# Fitting an antibody to an AMP-binding protein

An aspartate sits in a loop between helices of an AMP-binding protein from Enterobacterales, its negative charge met by arginine and lysine side chains of an antibody Fv. Here we mutate that antibody and follow the interface. Every structure and binding effect is computed, not measured.

Target sequence: AQLVMAPPDAHRDPEALQQLFARYKVTTTHFVPSMLAAFVAALDHPAAIACCASLRNVFCSGAALPTDLSRSWETLTRVPLHNL

Starting antibody: VH: DVQLQESGPSLVKPSQTLSLTCSVTGDSVSSNGYSWIRKFPGNRLEYMGYVSSGGSTYYNPSLKSRISITRDTSKNQYYLDLNSVTTEDTATYYCANRLLYYWGQGTLVTVSA VL: DIVLTQSPATLSVTPGNSVSLSCRASQSIDIFLHWYQQKSHESPRLLIKYASQSMSGIPSRFSGSGSGTDFTLSINSVETEDFGMYFCQQSYDRPKTFGGGTKLEIK

Here is the predicted structure of the unmutated complex.
């Protein structure tokens, strides 16, 4: 398993983060809610969602996590989202 | 709340470039990228494309490289350029966030000689 | 492009009655179907995302169902404020596409 922390600029280019997850087969990562929202917005077709295939645990902290965002994440990826 | 407002000319002549601005105010931390959508007479909606906050773009193939979507993050503004317009480009143009959750009020652009 | 066919084109209803609006996709789009309301001179308003998930602040009389190719928006006990256009939109594949709309009008 490989832990990769999302870089500070991930919300500005979530497609780069998709490539990172696929290239390194990331299993565990962390978002703040605003970064998670930007990343979810970029999961807008099946090939993009497939970049999340290796993810197993995703953590979110740093601000209140909107329920709608949590539902969208789990609907699209079927990966557990852990609110810290 | 995020608010979006379209601005630009309401009348464009055929063969010219249609240029619109989307001004974004409110919560800029949730900048997911922004999309352009247009609604033709007769209620047909067409997704035109987006620009991400990092500058990546996607354009609907139906627009065949006539389209350019750009941004100026220092002004929180997002731009649509549509080249070589015809009367068939007459529509109400909307900007929206990338997921299409929040839409601007729309601006009617008429293409006429 | 994925084609979304909405029916009926126009639906006349007396307030208080319930209605169902149909959206059919030209191929399976799983649950990646979203419903919008657009009243005269207003922007589209997202009601339901991912077939059945109501957006915050949407009255409970609105509900969505379906998966694959057949989707339904249900409005229980239509109110006068509900009249307007309704569009479905898919996010399964690029480009995003919209249905042709259903006009909900007073009978």
């Amino acid at each position: 398993a490989q832990l990769v922390m999302a870089p500070p600029d991930a919300h500005r280019d979530p497609e780069a983060l998709q490539q990172l997850f696929a290239r390194y087969k990331v299993t565990t990562t962390h978002f703040v809610p605003s970064m998670l929202a930007a990343f979810v917005a970029a999961l807008d077709h099946p090939a993009a969602i497939a970049c999340c295939a290796s993810l197993r645990n995703v953590f979110c902290s740093g601000a209140a996590l909107p329920t709608d965002l949590s539902r969208s994440w789990e609907t699209l990826t079927r990966v557990p989202l852990h609110n810290l | 709340d995020v608010q979006l407002q379209e601005s630009g000319p309401s009348l464009v002549k055929p063969s010219q470039t249609l240029s619109l601005t989307c001004s974004v105010t409110g919560d800029s931390v949730s900048s997911n990228g922004y999309s352009w959508i247009r609604k033709f007479p007769g209620n047909r909606l067409e997704y035109m494309g987006y620009v991400s906050s990092g500058g990546s773009t996607y354009y609907n193939p139906s627009l065949k490289s006539r389209i350019s979507i750009t941004r100026d993050t220092s002004k929180n503004q997002y731009y649509l350029d549509l080249n070589s317009v015809t009367t068939e480009d007459t529509a109400t143009y909307y900007c929206a966030n990338r997921l299409l959750y929040y839409w601007g009020q729309g601006t009617l652009v008429t293409v006429s000689a | 492009d994925i084609v979304l066919t909405q029916s009926p084109a126009t639906l006349s209803v007396t307030p208080g009655n319930s209605v169902s609006l149909s959206c059919r996709a030209s191929q399976s789009i799983d649950i990646f179907l979203h419903w919008y309301q657009q009243k005269s001179h207003e922007s589209p308003r997202l009601l339901i995302k991912y077939a059945s998930q109501s957006m915050s602040g949407i009255p409970s009389r609105f509900s969505g169902s379906g998966s694959g190719t057949d989707f339904t928006l249900s409005i229980n006990s239509v109110e006068t404020e509900d009249f307007g256009m309704y569009f479905c939109q898919q996010s399964y594949d690029r480009p995003k596409t919209f249905g042709g709309g259903t006009k909900l009008e007073i009978k």

Numbering runs sequentially along each chain. The aspartate is target Asp44, initially salt-bridged to heavy-chain Arg98 and light-chain Arg94 and Lys96. Heavy-chain CDR-H2 meets a polar stretch from target Arg12 to Glu15, while light-chain aromatic rings rest against target Ile49, Thr75 and Leu76.

Each variant is built from and compared with the baseline, the best design so far. Only improvements carry forward.

## 1. What does light-chain p.Gln53Glu do?

Result: The mutation is predicted to be neutral. This CDR-L2 residue gains a salt bridge with target Arg71 but gives up its hydrogen bond to Thr75, plausibly an even trade.

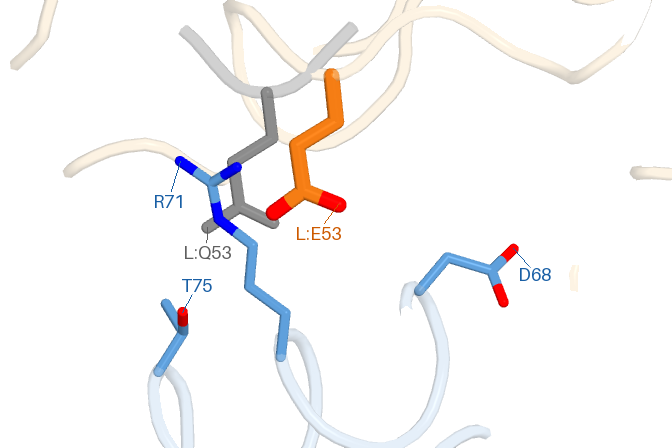
Light-chain p.Gln53Glu, with the old side chain gray, the new one orange, and target Asp68, Arg71 and Thr75 blue. In every panel, a dashed line is a polar contact in that particular model; the text goes by what most predictions agree on, which may be fewer bonds.

## 2. How does heavy-chain p.Ser52Asn fare?

Result: Predicted affinity increases, making this the baseline. The CDR-H2 serine only grazes target Arg12 and Glu15, whereas asparagine hydrogen-bonds to Glu15. The longer amide's reach probably outweighs a lost contact between heavy-chain Val29 and target Ser34.

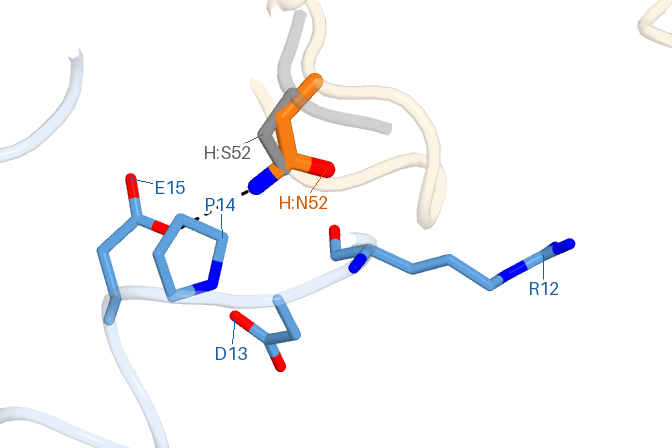
Heavy-chain p.Ser52Asn with target Arg12, Asp13, Pro14 and Glu15.

## 3. What about heavy-chain p.Ser53Gly?

Result: Predicted binding is about the same, so serine stays. It skims target His11 and Arg12, while glycine makes a backbone-to-backbone hydrogen bond with Arg12. Added flexibility in CDR-H2 may offset that bond.

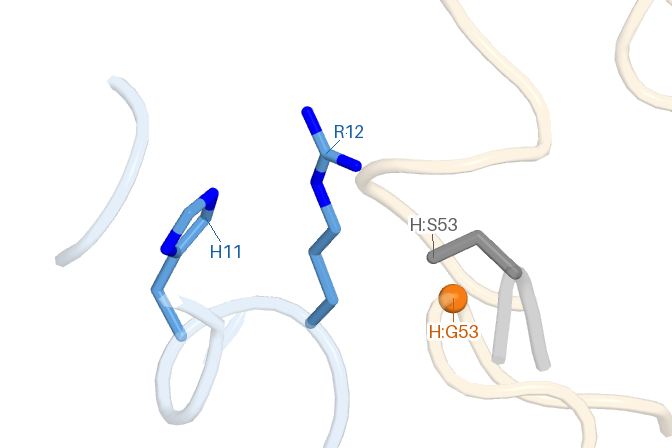
Heavy-chain p.Ser53Gly beside target His11 and Arg12.

## 4. What happens with heavy-chain p.Leu99Trp plus light-chain p.Gln53Ser and p.Lys96Tyr?

Result: The variant is predicted to bind far worse. In the baseline, heavy-chain Leu99 rests on target Ala41, light-chain Gln53 contacts target Arg71 and Thr75, and light-chain Lys96 pairs with target Asp44. The variant cannot be placed reliably, so its contacts are unknown. Added bulk, shorter reach and lost charge are all possible causes.

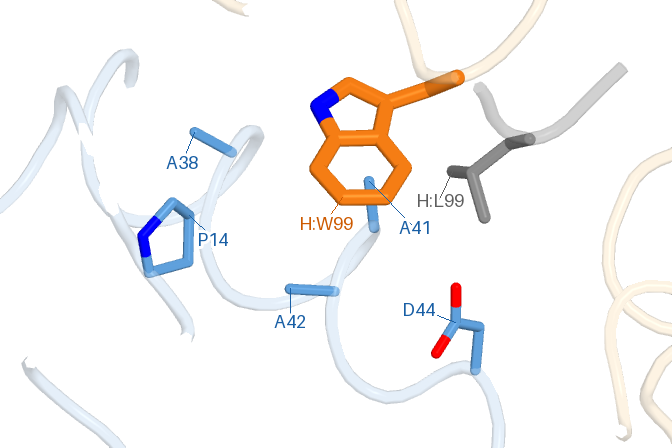
Heavy-chain p.Leu99Trp with target Pro14, Ala38, Ala41, Ala42 and Asp44.

## 5. Does heavy-chain p.Ser31Gly matter?

Result: It is predicted to be neutral. The CDR-H1 serine has no consistent partner, and glycine merely brushes target Ala37 and Ala38, so little seems gained or lost.

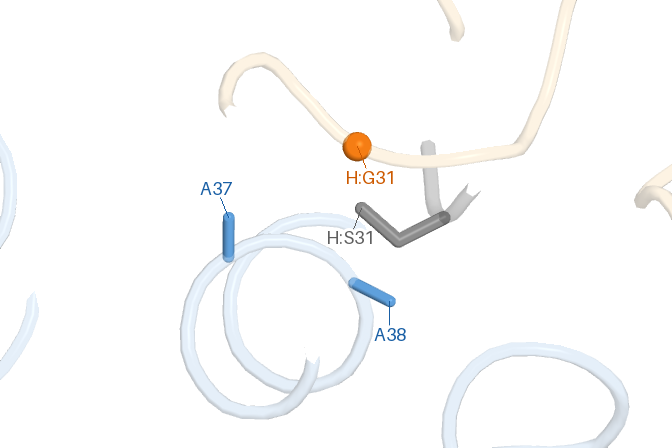
Heavy-chain p.Ser31Gly near target Ala37 and Ala38, with the old binder overlaid on the new pose.

## 6. What does light-chain p.Ile31Thr change?

Result: The variant is predicted to bind better and becomes the baseline. Either side chain at this CDR-L1 position only skims target Thr75, so direct contacts do not explain the gain. The effect may be indirect: light-chain Tyr50 now packs against target Ser72, and light-chain Arg94 against target Asp44.

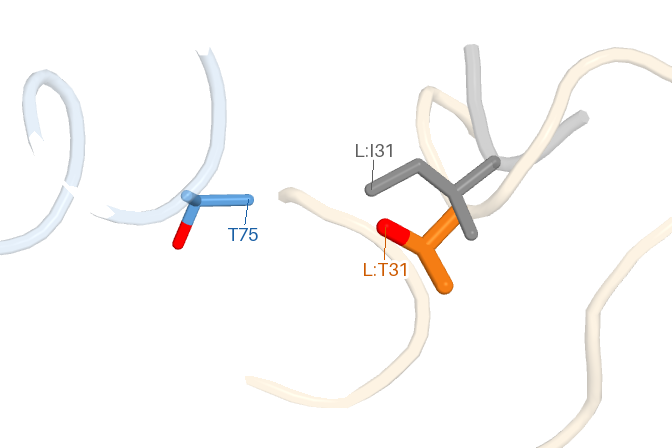
Light-chain p.Ile31Thr beside target Thr75.

## 7. How does heavy-chain p.Ser53Gly fare on this baseline?

Result: Predicted affinity holds steady. Glycine again replaces faint contacts with a backbone hydrogen bond to target Arg12, and again is not kept.

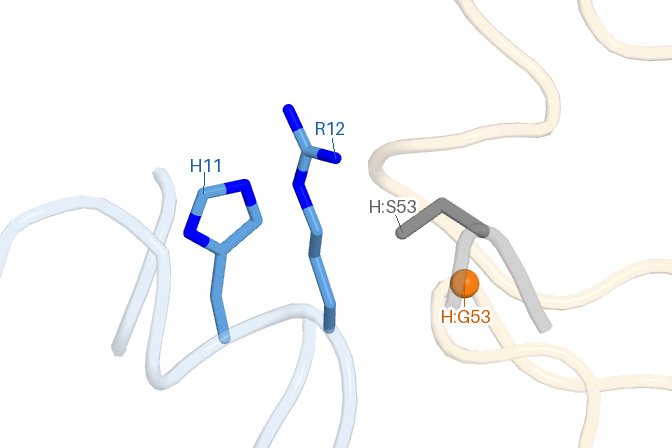
Heavy-chain p.Ser53Gly with target His11 and Arg12.

## 8. What follows from light-chain p.Ser91Arg?

Result: The mutation is predicted to be beneficial and joins the baseline. The CDR-L3 serine hardly reaches target Asp44. Arginine hydrogen-bonds to the backbone of target Val40 and Leu43 and lies against Leu76. Its length and hydrogen-bond donors probably suit these backbone oxygens. Elsewhere, light-chain Phe32 gains contact with target Thr75, while light-chain Lys49 loses its bond to target Ser72.

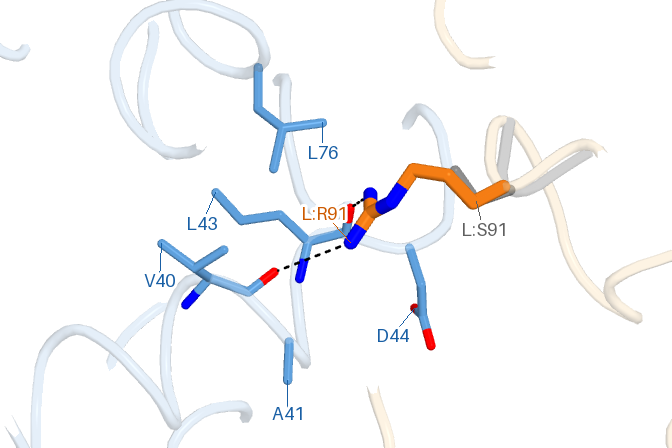
Light-chain p.Ser91Arg among target Val40, Ala41, Leu43, Asp44 and Leu76.

## 9. How do heavy-chain p.Ser56Glu and light-chain p.Phe32Gln and p.Tyr50Gln combine?

Result: Predicted affinity decreases sharply. The glutamate replaces a scarcely engaged serine and brings negative charge near target Asp13. Light-chain position 32 keeps target Leu76 but loses Ile49 and Thr75, while light-chain position 50 loses target Leu76. Light-chain Arg94 also loses its salt bridge. Repulsion and thinner hydrophobic packing could both contribute, though this variant cannot separate them.

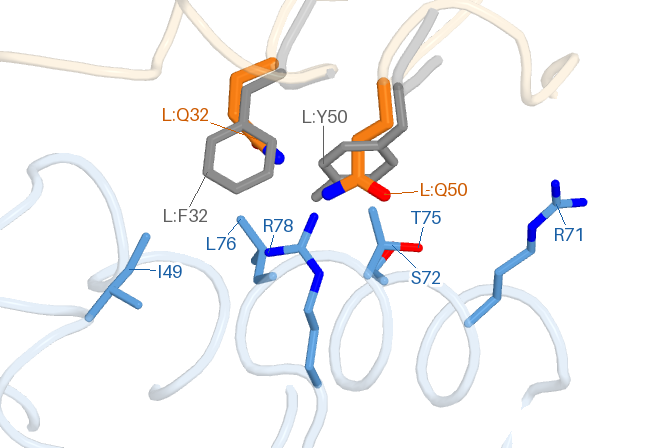
Light-chain p.Tyr50Gln and p.Phe32Gln with target residues including Ile49, Ser72, Thr75 and Leu76.

## 10. What does heavy-chain p.Tyr34Trp do?

Result: It is predicted to be neutral and is set aside. Neither ring at this CDR-H1 position holds a lasting target contact. Shifts elsewhere may cancel out: for example, heavy-chain Asn52 gains a hydrogen bond to target Asp13, while light-chain Arg94 loses its salt bridge to target Asp44.

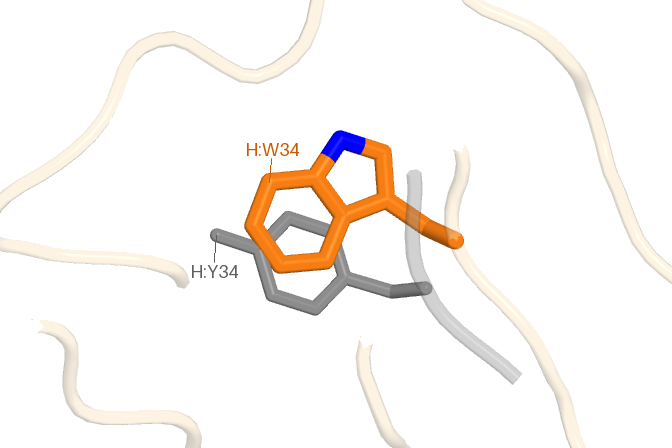
Heavy-chain p.Tyr34Trp, with no target residue close enough to draw.

## 11. What does heavy-chain p.Ser53Gly do now?

Result: Predicted binding is again about unchanged, and the baseline stands. This time glycine only grazes target Arg12. Light-chain Lys49 gains hydrogen bonds to target Ser72 and the Asp68 backbone, while heavy-chain Asn32 leaves target Ala38.

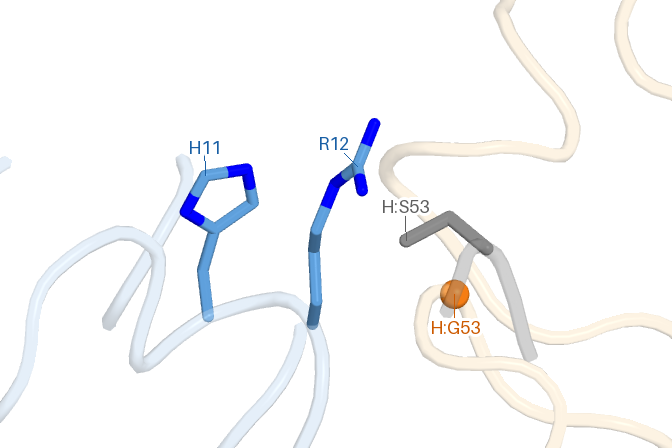
Heavy-chain p.Ser53Gly near target His11 and Arg12.

## 12. How do heavy-chain p.Tyr34Trp, p.Ser53Gly and p.Leu99Asn combine?

Result: The variant is predicted to bind better, and all three mutations enter the baseline. Their own contacts explain little: Trp34 stays off the target, Gly53 brushes target Arg12, and Asn99 in CDR-H3 rests on target Ala41 as leucine does.

Elsewhere, gains include a backbone hydrogen bond from heavy-chain Ser30 to target Arg12 and packing of heavy-chain Asn52 against target Pro14. Losses include the light-chain Arg94 salt bridge. The first two mutations are predicted to be neutral individually, so the benefit could come from Asn99 or from the combination.

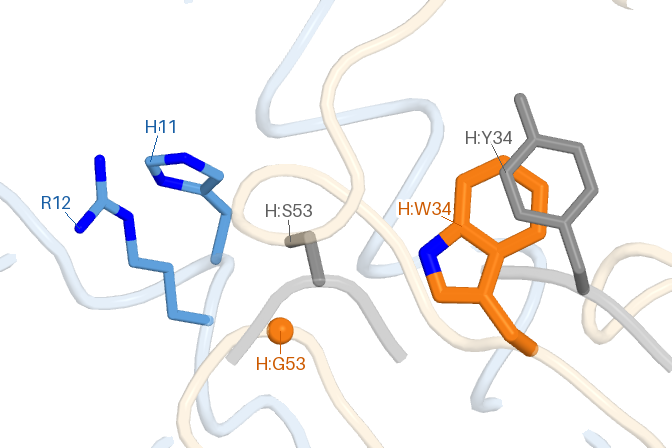
Heavy-chain p.Ser53Gly and p.Tyr34Trp with target His11 and Arg12.

## 13. Does light-chain p.Asp30Asn matter?

Result: Predicted affinity stays level, and aspartate remains. Removing this CDR-L1 charge breaks a salt bridge with target Arg78 and leaves no stable contact, suggesting that the pair contributes little.

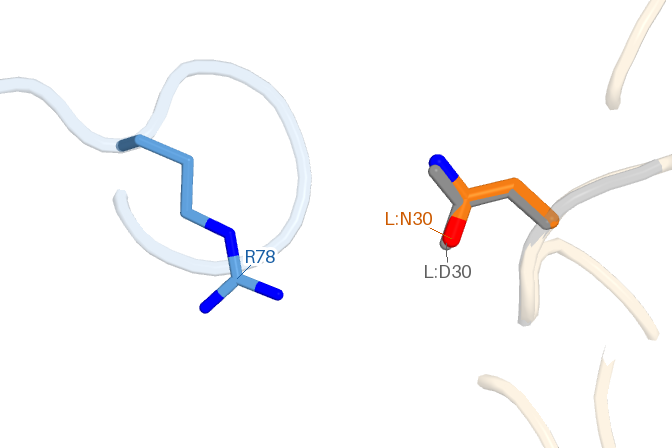
Light-chain p.Asp30Asn beside target Arg78.

## 14. What about light-chain p.Tyr50Thr?

Result: The mutation is predicted to be strongly deleterious. The CDR-L2 tyrosine lies across target Ser72, Thr75 and Leu76, a helical surface that threonine seems too short to reach. Neighbouring contacts go too: light-chain Gln53 loses its hydrogen bond to target Thr75, and light-chain Arg91 leaves target Leu76. New CDR-H2 hydrogen bonds apparently cannot compensate.

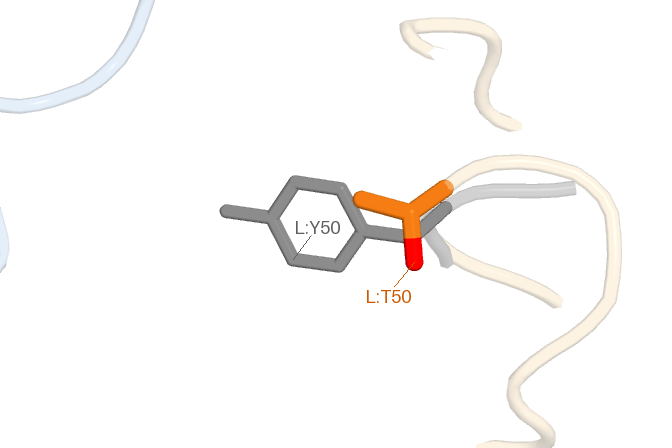
Light-chain p.Tyr50Thr, with the old binder overlaid on the new pose and no target residue near enough to draw.

## 15. How does heavy-chain p.Ser30Thr fare?

Result: The variant is predicted to bind about as well, so serine stays. This CDR-H1 position exchanges its backbone hydrogen bond to target Arg12 for packing against the same residue, perhaps of similar worth.

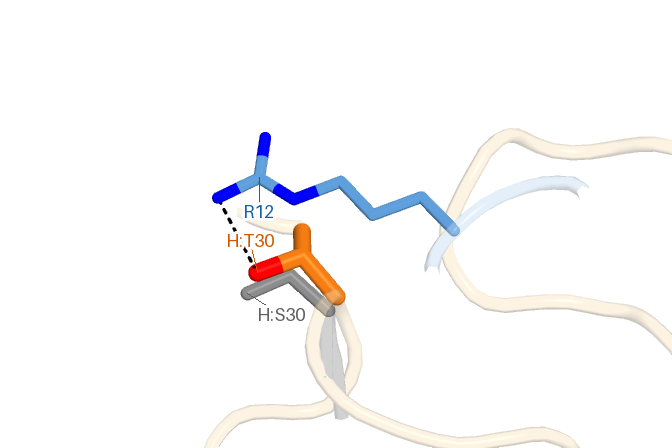
Heavy-chain p.Ser30Thr beside target Arg12.

## 16. What happens with heavy-chain p.Ser30Ile, p.Arg98Ile and p.Tyr101Phe?

Result: Predicted affinity decreases greatly. Ile30 loses the bond to target Arg12. In CDR-H3, Ile98 keeps target Ala41 but gives up Ala42 and the salt bridges to Glu15 and Asp44. Phe101 packs against target Asp68, which tyrosine only skims. Losing arginine between acidic residues is the likeliest cause, although no variant isolates it.

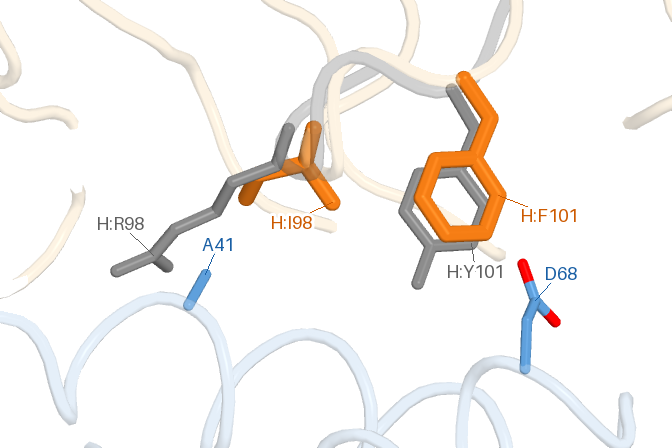
Heavy-chain p.Arg98Ile and p.Tyr101Phe near target Ala41 and Asp68, with the old binder overlaid on the new pose.

## 17. What does heavy-chain p.Asn52Leu change?

Result: The variant is predicted to bind much worse. Asparagine rests on target Pro14 and hydrogen-bonds to Glu15, whereas leucine makes only glancing contacts from Arg12 to Glu15. Leucine is similar in size but nonpolar, and serine is polar but shorter, so this position appears to need both reach and a hydrogen-bond donor.

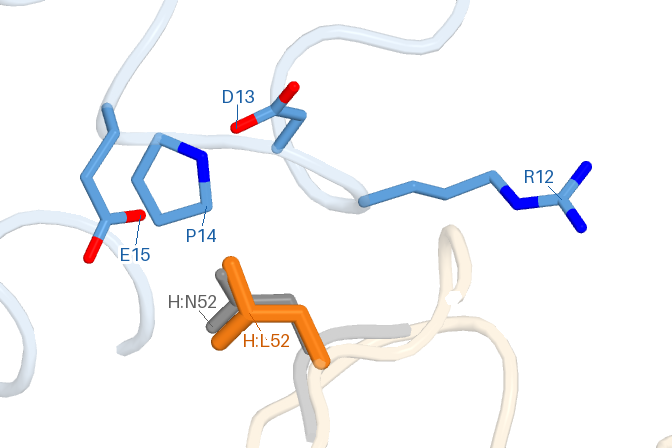
Heavy-chain p.Asn52Leu with target Arg12, Asp13, Pro14 and Glu15.

## What this target wants

The best design is variant 12, predicted to bind far better than the start, with a confidently modelled interface. It carries heavy-chain p.Tyr34Trp, p.Ser52Asn, p.Ser53Gly and p.Leu99Asn, plus light-chain p.Ile31Thr and p.Ser91Arg.

Final antibody: VH: DVQLQESGPSLVKPSQTLSLTCSVTGDSVSSNGWSWIRKFPGNRLEYMGYVNGGGSTYYNPSLKSRISITRDTSKNQYYLDLNSVTTEDTATYYCANRNLYYWGQGTLVTVSA VL: DIVLTQSPATLSVTPGNSVSLSCRASQSIDTFLHWYQQKSHESPRLLIKYASQSMSGIPSRFSGSGSGTDFTLSINSVETEDFGMYFCQQRYDRPKTFGGGTKLEIK

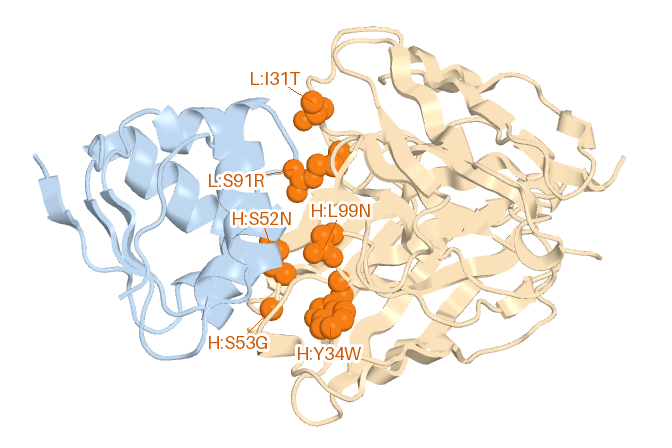
The final complex, with the target pale blue, the binder pale orange and side chains that differ from the start as orange spheres.

The predictions favor an amide at heavy-chain position 52 facing target Glu15, an aromatic ring at light-chain position 50 across the target's Ser72–Leu76 helical stretch, and arginine at light-chain position 91 reaching the target backbone near Leu43. They also prefer threonine to isoleucine at light-chain position 31, for less clear reasons.

More tentatively, the combined variants support keeping light-chain Phe32 against target Ile49 and Leu76, and the positive charges of heavy-chain Arg98 and light-chain Lys96 beside target Asp44. The predictions argue against shrinking the contacting light-chain rings, replacing polar partners of the target's acids with hydrophobic side chains and, possibly, adding negative charge near target Asp13.